# Fitting a nanobody to an ArsR-family regulator

How can a binder cover a surface that mixes greasy side chains, charged groups and exposed backbone? Nonpolar patches need a close fit, while polar groups that lose their water need new partners. This site, on an ArsR-family transcriptional regulator from Micrococcales, poses both problems to a nanobody.

Target sequence: MDESFDGAKIYRVLANDTRREILELLREPLKHFDNDKYLGYGLAIEGGICVQDIQRSLNISQSVASTYLKSMQDAGLLLSYRAGRWTYYRRDEKGIGAFSDWVRKTL

Starting nanobody: EVQLVESGGGLVQPGGSLTLSCAASGFTSRILFMAWYRQAPGKKRELVAFIFDDGKKYYMDSVKGRFTISRDNAKNSVYLQMNSLRAEDTAVYYCAAYLRGDTEDSWGQGTLVTVSS

Here is the predicted structure of the unmutated complex.
């Protein structure tokens, strides 16, 4: 049986400044990332940003970026997909909205 | 298994219109977005348009204002309305679906659009 929404898990994930910054970067991908690069791969940048570009933007190691992105996805804050051999992340607005509602109702 | 079936291609004169359809079935994971690609002879496959499950859309510059992508989430179908067709739009058009997580992307077999006098 699937677990329901877990606001406490999300709150714990977002206690880290860098993870919150990831959400801000992904709010406006055209502002922060190279759209022509993504079009060259046959992808639209609005569909998600690869781990390497997020890593570079935040000046963090690949292992830190990968770990953070996975934990945020597991918490319901990000969605990911694969295109070829690469993984791309974007905001899960449904999950973020659910957390906003949870905060309003329980805190 | 994942299946994507395109339809609606054909021969049309410049300035004409076509509607492409793509139906998706057999998915075990949620479809995050669906897209249309095209490939003209001797050229690389290029992204034409995509539409997310929340309705956000993208169009390549050369088709903006002429093509419209739409999606029926209940039927897992995507459509491409192509108006004011030009010879340069001649290509095989492919439907693609991108699923949540580690599931690989899926591609249709394509439908040919020919725009000529």
């Amino acid at each position: 049986m699937d677990e329901s929404f877990d606001g406490a898990k999300i709150y714990r994930v977002l206690a880290n400044d860098t993870r919150r910054e990831i959400l801000e970067l992904l709010r406006e991908p055209l502002k922060h990332f190279d759209n022509d690069k993504y079009l060259g791969y046959g992808l639209a940048i609005e569909g998600g940003i690869c781990v390497q570009d997020i890593q570079r933007s935040l000046n963090i190691s690949q292992s830190v970026a990968s770990t953070y992105l996975k934990s945020m996805q597991d918490a319901g804050l990000l969605l990911s997909y694969r295109a070829g051999r690469w993984t791309y992340y974007r905001r899960d607005e449904k999950g973020i909205g659910a957390f906003s509602d949870w905060v309003r109702k329980t805190l | 298994e994942v299946q994507l079936v395109e339809s609606g291609g054909g021969l049309v004169q410049p300035g004409g219109s076509l509607t492409l359809s793509c139906a998706a079935s057999g998915f075990t994971s949620r479809i995050l977005f669906m897209a249309w690609y095209r490939q003209a002879p001797g050229k690389k496959r290029e992204l034409v348009a995509f539409i997310f499950d929340d309705g956000k859309k993208y169009y390549m510059d050369s088709v903006k204002g002429r093509f419209t992508i739409s999606r029926d989430n209940a039927k897992n179908s995507v459509y491409l309305q192509m108006n004011s067709l030009r010879a340069e739009d001649t290509a095989v058009y492919y439907c693609a679906a991108y699923l949540r997580g580690d599931t690989e992307d899926s591609w249709g077999q394509g439908t040919l659009v020919t725009v000529s006098s």

The structures and binding effects described here may be plausible, but they are computed predictions, not measurements.

Numbering runs sequentially along each chain and follows no antibody scheme. Target residues are labelled as such, and all others belong to the binder. Each mutant is made from and compared with the template, the best design so far, which changes only where stated.

## CDR3 and the target's strand

Q: Gly101 forms a backbone hydrogen bond with target Ser80. Is G101Y predicted to weaken the interaction?

A: Yes, it weakens the modelled interaction. The mutant cannot be placed reliably, but a bulky ring may obstruct the close approach of the two backbones.

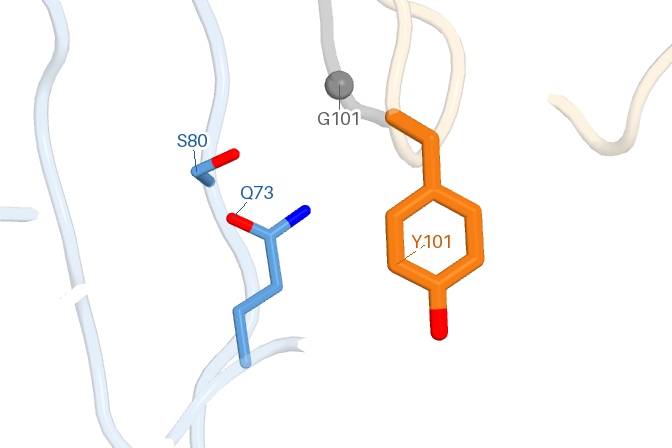
G101Y near target Gln73 and Ser80, with the old side chain in gray, the new one in orange and target residues in blue. The close-ups each come from a single predicted structure, whose polar contacts are dashed; the text follows the consensus of the predictions, so the two can differ.

Q: Tyr98 rests against target Tyr81. Is the Y98L mutant predicted to be a stronger binder?

A: No, it is a far weaker one in the prediction, with no dependable binding geometry. Leucine is hydrophobic but probably cannot replace a flat aromatic face.

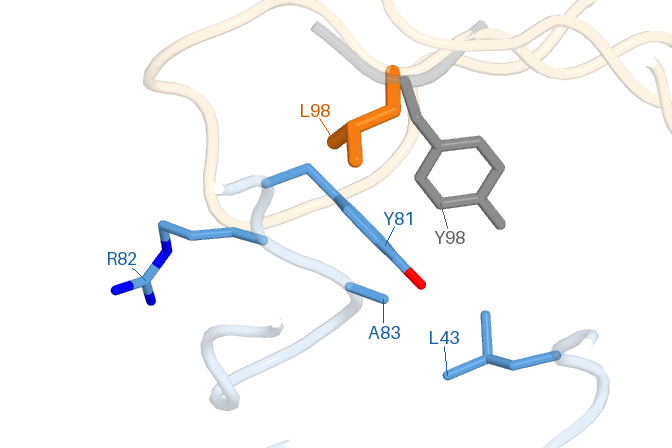
Y98L overlaid on the template's pose, with target Leu43, Tyr81, Arg82 and Ala83.

Q: If the binder carried Y98T, replacing that same ring beside target Tyr81, would its predicted binding get stronger?

A: No, it would be expected to weaken sharply. Its contacts are uncertain, though threonine is probably too short to fill the ring's place.

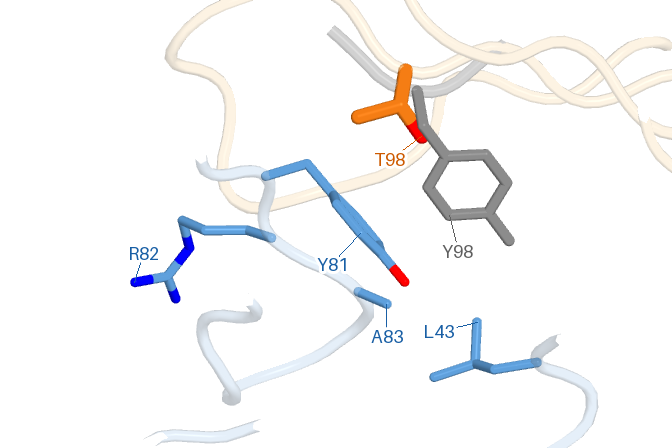
Y98T overlaid on the template's pose, with target Leu43, Tyr81, Arg82 and Ala83.

## CDR1 and CDR2

Q: Phe33 lies against target Tyr81, while Lys57 has no lasting target contact. Following F33M and K57T, how does the binder compare with the template?

A: It is predicted to bind far better and becomes the template. Met33 still meets target Tyr81, and Thr57 has no steady partner. Phe50 gains target Glu46 and Gly47, and Phe52 gains target Tyr81, although Asp53 loses its salt bridge to target Arg90. Flexible methionine may let the nearby rings settle, but neither mutation is tested alone.

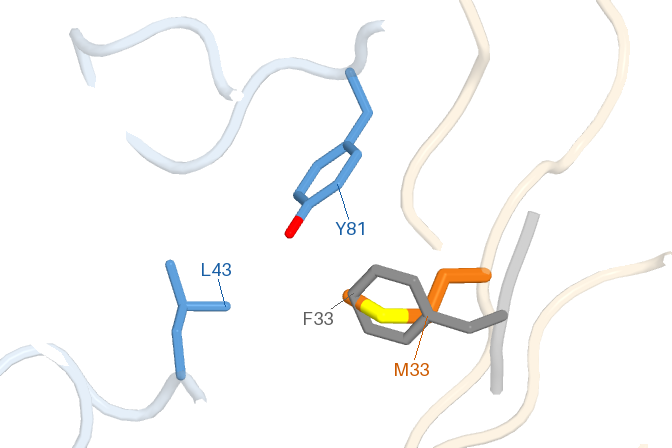
F33M with target Leu43 and Tyr81.

Q: Phe50 now covers target Ala44, Glu46 and Gly47, and Asp102 grazes target Arg82 and Thr87. Are F50V and D102E predicted to weaken the interaction?

A: Yes, the computed interaction is much weaker, and no clear arrangement emerges. Losing the broad ring is a plausible cause, though D102E may contribute.

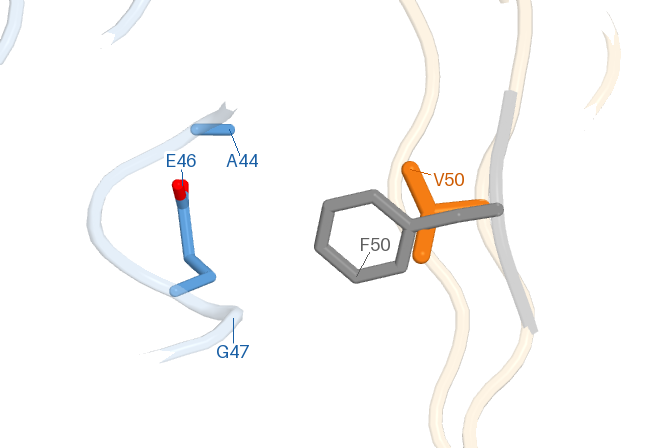
F50V overlaid on the template's pose, with target Ala44, Glu46 and Gly47.

## Along the CDR3 loop

Q: Arg100 only brushes target Leu79 and Ser80. Is the R100Q mutant predicted to be a stronger binder?

A: Yes, it is modelled as stronger and becomes the template. Gln100 keeps those light contacts and just reaches target Gln73. Leu32 gains target Tyr81, while Phe50 leaves target Ala44. Lys56 settles against target Glu46 and Arg90, and its charge no longer crowds that arginine's. The benefit may lie in these indirect adjustments.

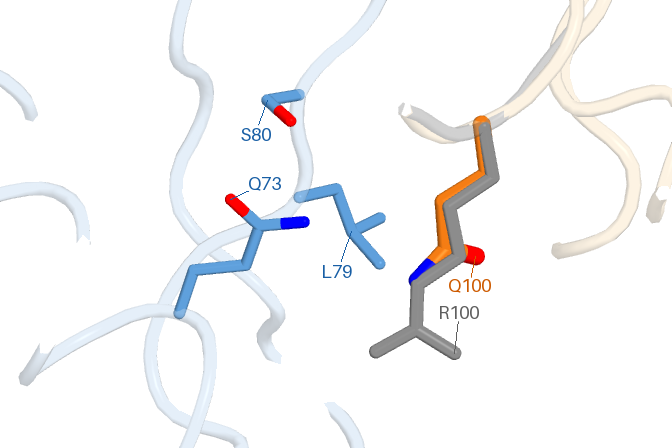
R100Q with target Gln73, Leu79 and Ser80.

Q: Tyr98 now contacts target Tyr81 and Ala83. If the binder carried Y98F, would its predicted binding get stronger?

A: No, predicted binding would stay about the same, so the template keeps tyrosine. Phe98 holds both contacts, although Leu47 loses target Gly42. Together with the leucine and threonine results, this suggests that the ring matters more than its hydroxyl.

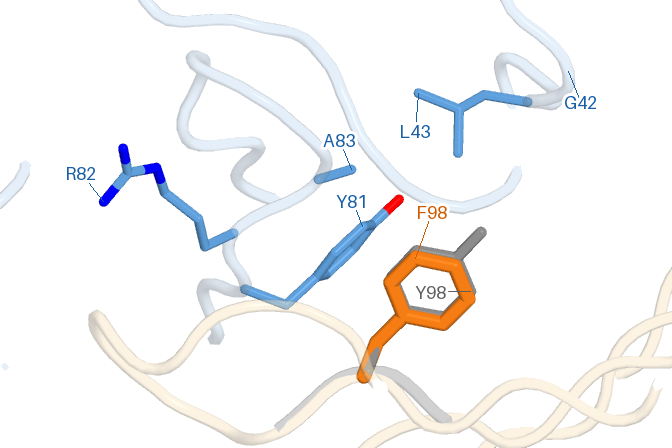
Y98F with target Gly42, Leu43, Tyr81, Arg82 and Ala83.

Q: Gln100 lightly touches target Gln73, Leu79 and Ser80, and Thr103 skims target Arg82. Following Q100R and T103G, how does the binder compare with the template?

A: It is predicted to bind better, and both mutations carry forward. Arg100 grazes target Ser80, Gly103 grazes target Arg82, and Asp105 loses a hydrogen bond to the backbone of target Gly84. These contacts do not explain the gain. Since Q100R undoes R100Q, only T103G separates this mutant from the earlier F33M/K57T template. Glycine may let the loop bend with less strain.

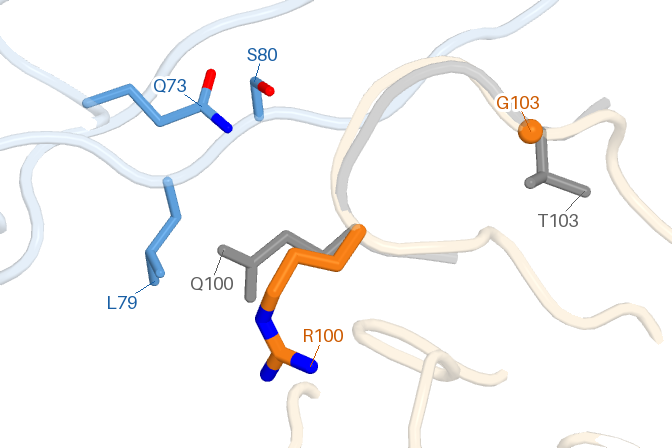
Q100R and T103G with target Gln73, Leu79 and Ser80.

## CDR2 and CDR3 across the site

Q: Lys56 lies against target Glu46 and Arg90, and Tyr58 against target Ala44 and Glu46. Are K56S and Y58F predicted to weaken the interaction?

A: Yes, the modelled interaction weakens. Ser56 makes no lasting contact, and Phe58 meets target Leu39 and Ala44. Phe50 slides from target Glu46 and Gly47 to target Leu43 and Ala44. Uncovering the target's glutamate may be the cost.

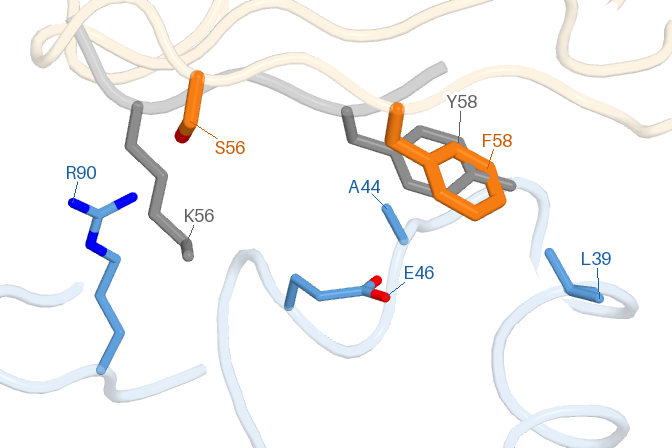
K56S and Y58F with target Leu39, Ala44, Glu46 and Arg90.

Q: Tyr98 sits among target Leu43, Tyr81 and Ala83, while Gly101 makes backbone hydrogen bonds with target Ser80 and Arg82. Is the Y98V/G101Y mutant predicted to be a stronger binder?

A: No, it is computed to be far weaker and has no trustworthy placement. Both mutations probably hurt, given the earlier single mutants at these positions.

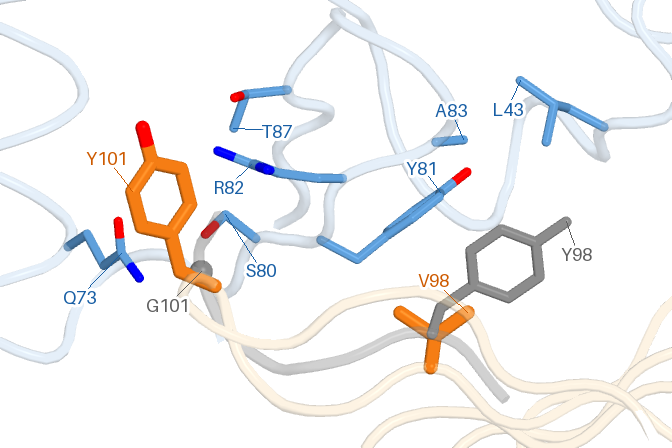
Y98V and G101Y with target residues including Leu43, Ser80, Tyr81, Arg82 and Ala83.

Q: Phe50 covers target Glu46 and Gly47, and Gly103 just reaches target Arg82. If the binder carried F50H and G103W, would its predicted binding get stronger?

A: No, it would be expected to weaken greatly, and the geometry is unresolved. Histidine may be too small or polar, tryptophan may hinder the loop, or both.

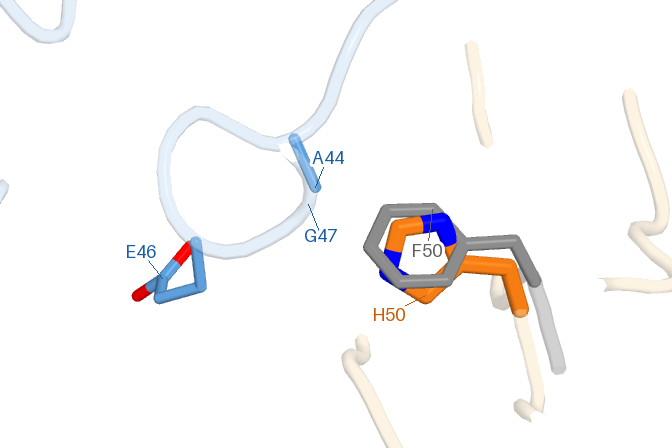
F50H with target Ala44, Glu46 and Gly47.

Q: Leu99 skims target Ser80, Tyr81 and Arg82, and Gly101 pairs with the backbone of that stretch. Following L99G and G101N, how does the binder compare with the template?

A: It is predicted to bind worse. Gly99 gains a backbone hydrogen bond to target Arg82, but Asn101 loses its backbone bonds and merely brushes that residue. Leu32 also leaves target Leu79. The new bond apparently cannot make up for these losses.

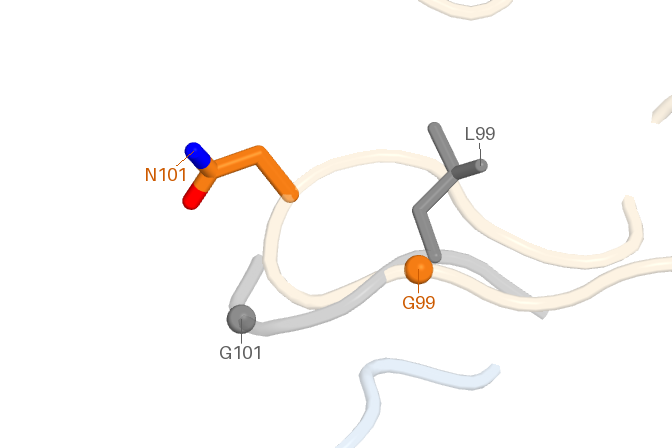
L99G and G101N, with the template overlaid on the mutant's pose and no target residue near enough to draw.

Q: Phe50 rests on target Glu46 and Gly47. Is F50I predicted to weaken the interaction?

A: Yes, it weakens the computed interaction. Ile50 touches target Ala44 instead. Phe52 loses target Arg90, whose salt bridge passes from Asp54 to Asp53, and Lys56 loses target Glu46. A flat ring probably fits over the exposed backbone at the target's glycine better than a branched chain does.

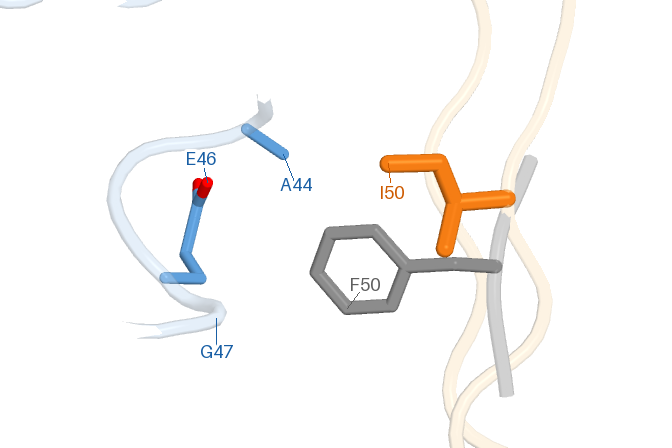
F50I with target Ala44, Glu46 and Gly47.

Q: Tyr58 contacts target Ala44 and Glu46, and Asp102 grazes target Arg82. Is the Y58F/D102G mutant predicted to be a stronger binder?

A: No, it is modelled as much weaker. Phe58 again trades target Glu46 for target Leu39, and Phe50 slides as it did with K56S/Y58F. Gly102 brushes target Tyr81 and Arg82, and Asp54 loses its salt bridge. The repeated shift suggests that the Tyr58 hydroxyl helps align CDR2, although Y58F is never tested alone.

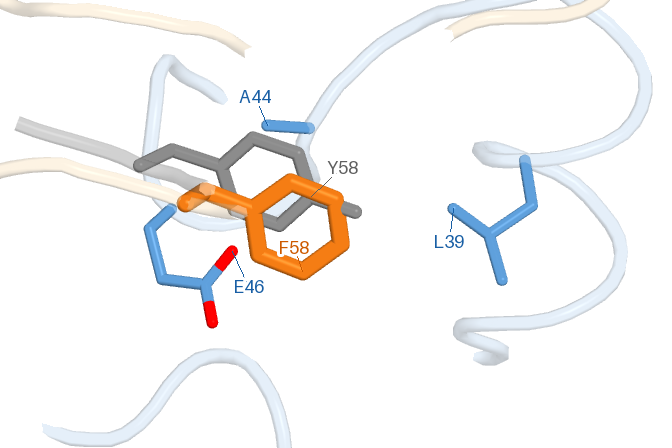
Y58F with target Leu39, Ala44 and Glu46.

Q: Tyr58 meets target Ala44 and Glu46, and Tyr98 meets target Leu43, Tyr81 and Ala83. If the binder carried Y58H and Y98W, would its predicted binding get stronger?

A: No, predicted binding would fall steeply. His58 retains only target Glu46, Trp98 retains only target Tyr81, and Phe50 moves to target Ala44. Ring size and shape seem to matter at one or both positions.

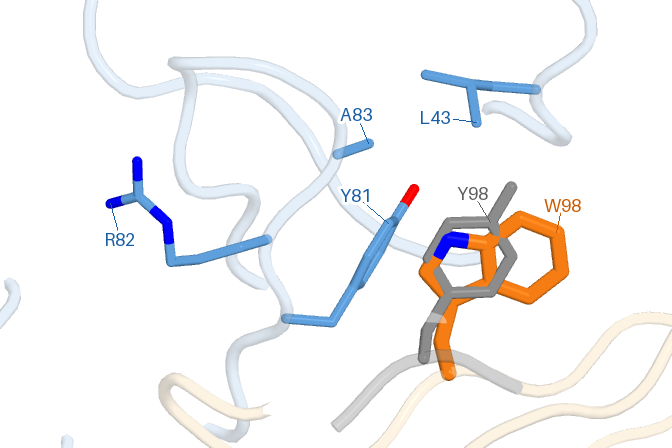
Y98W with target Leu43, Tyr81, Arg82 and Ala83.

## Around the target's arginines

Q: Phe52 lies against target Gly47, Tyr81 and Arg90. Following F52E, how does the binder compare with the template?

A: It is predicted to bind far worse, with no reliable docking position. Glutamate could in principle pair with the arginine, but that probably cannot repay the lost packing and the cost of burying a charge.

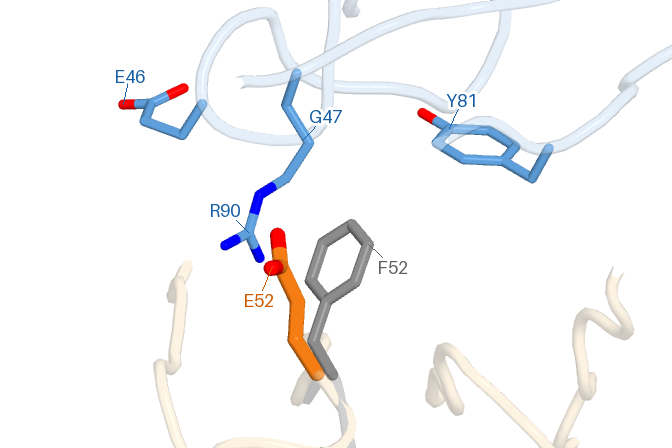
F52E overlaid on the template's pose, with target Glu46, Gly47, Tyr81 and Arg90.

Q: Phe52 spans that same patch, while Tyr58 covers target Ala44 and Glu46. Are F52V and Y58R predicted to weaken the interaction?

A: Yes, they greatly weaken the modelled interaction. Arg58 keeps both contacts and adds a salt bridge to target Glu46, but Val52 reaches only target Arg90, and Leu32 loses target Tyr81. The lost packing seems to outweigh the new charge pair.

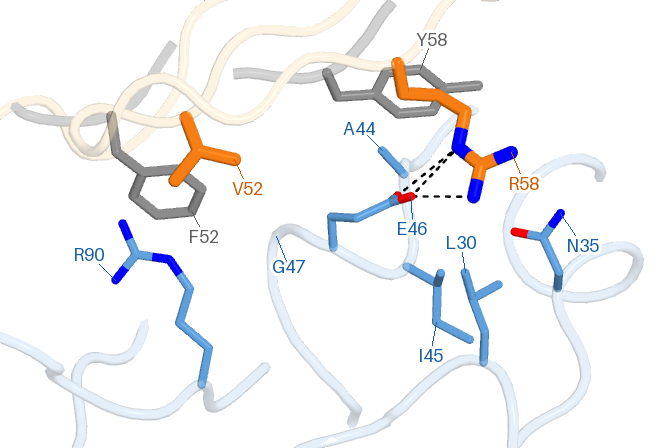
F52V and Y58R with target residues including Ala44, Glu46, Gly47 and Arg90.

Q: Phe52 touches target Gly47, Tyr81 and Arg90, and Lys56 touches target Glu46 and Arg90. Is the F52W/K56Y mutant predicted to be a stronger binder?

A: No, it is expected to be far weaker. Both positions keep their partners, Trp52 adds target Leu79, and Tyr56 hydrogen-bonds to the backbone of target Glu46. The contacts do not readily explain the drop. The larger rings may displace their neighbours, since Leu32 loses target Tyr81 and Leu47 trades target Gly42 for target Ala44.

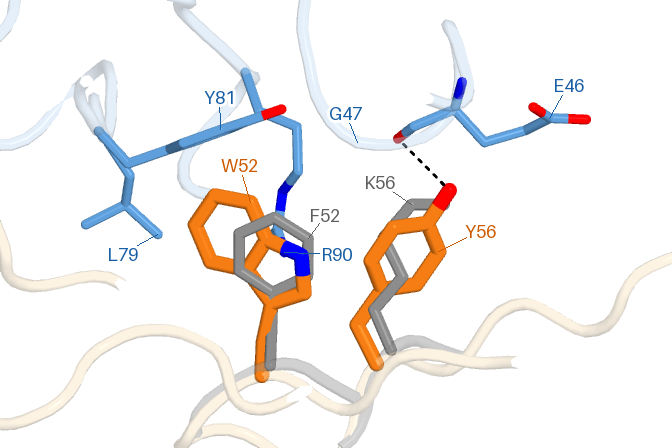
F52W and K56Y with target Glu46, Gly47, Leu79, Tyr81 and Arg90.

Q: Arg100 skims target Ser80, and Asp102 skims target Arg82. If the binder carried R100Q and D102W, would its predicted binding get stronger?

A: No, computed binding would weaken instead. Gln100 brushes target Leu79 and Ser80, and Trp102 brushes target Arg82, so the contacts reveal little. R100Q helps in an earlier template, which points tentatively to D102W and its removal of a negative charge near the target's arginine.

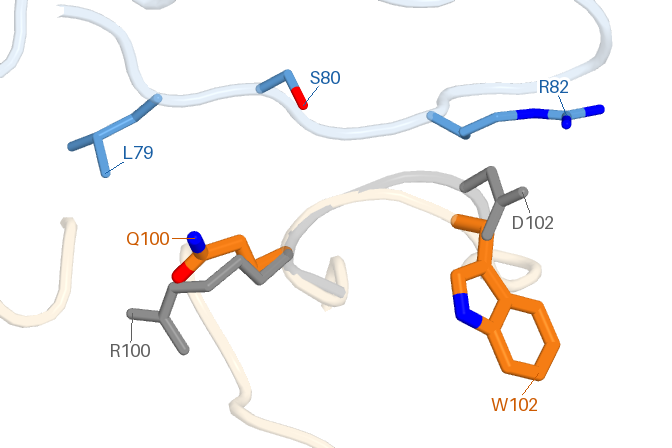
R100Q and D102W with target Leu79, Ser80 and Arg82.

## The whole interface

The best design carries F33M, K57T and T103G, and it is predicted to bind far better than the start. Its interface is modelled with confidence.

Final nanobody: EVQLVESGGGLVQPGGSLTLSCAASGFTSRILMMAWYRQAPGKKRELVAFIFDDGKTYYMDSVKGRFTISRDNAKNSVYLQMNSLRAEDTAVYYCAAYLRGDGEDSWGQGTLVTVSS

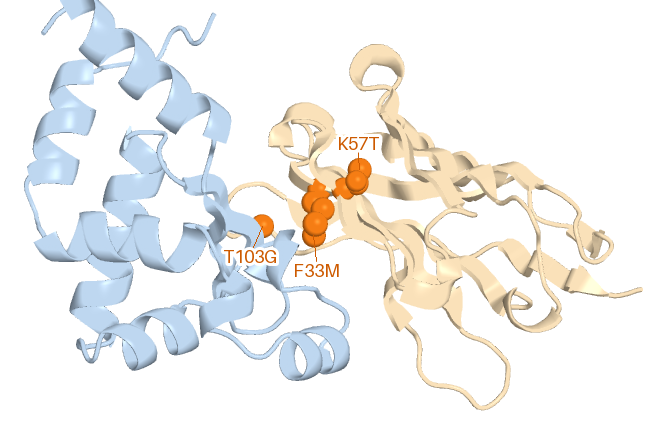
The final complex, with the target in pale blue, the binder in pale orange and side chains that differ from the start as orange spheres.

The predictions favor a binder that meets this target with six-membered aromatic rings. Phe50 covers target Glu46 and Gly47, Phe52 spans target Gly47, Tyr81 and Arg90, and Tyr58 lies on target Ala44 and Glu46. Position 98 accepts tyrosine or phenylalanine against target Tyr81, which Leu32 and Met33 also contact. Methionine at 33 is favored over phenylalanine, at least alongside Thr57.

Polar contacts surround these rings. Gly101 pairs with the backbone of target Ser80 and Arg82, Asp54 forms a salt bridge with target Arg90, and framework Tyr37 and Lys44 bond to the backbone of target Gly42 and Gly40, respectively. Glycine is favored at both 101 and 103, probably for close approach and loop freedom.

The predictions argue against swapping the rings for aliphatic or charged side chains, or adding a side chain at 101. Paired mutations also caution against tryptophan at 52, 98, 102 or 103, histidine at 50 or 58, and loss of the Tyr58 hydroxyl. An extra hydrogen bond or salt bridge is not expected to help when it comes at the cost of the existing fit.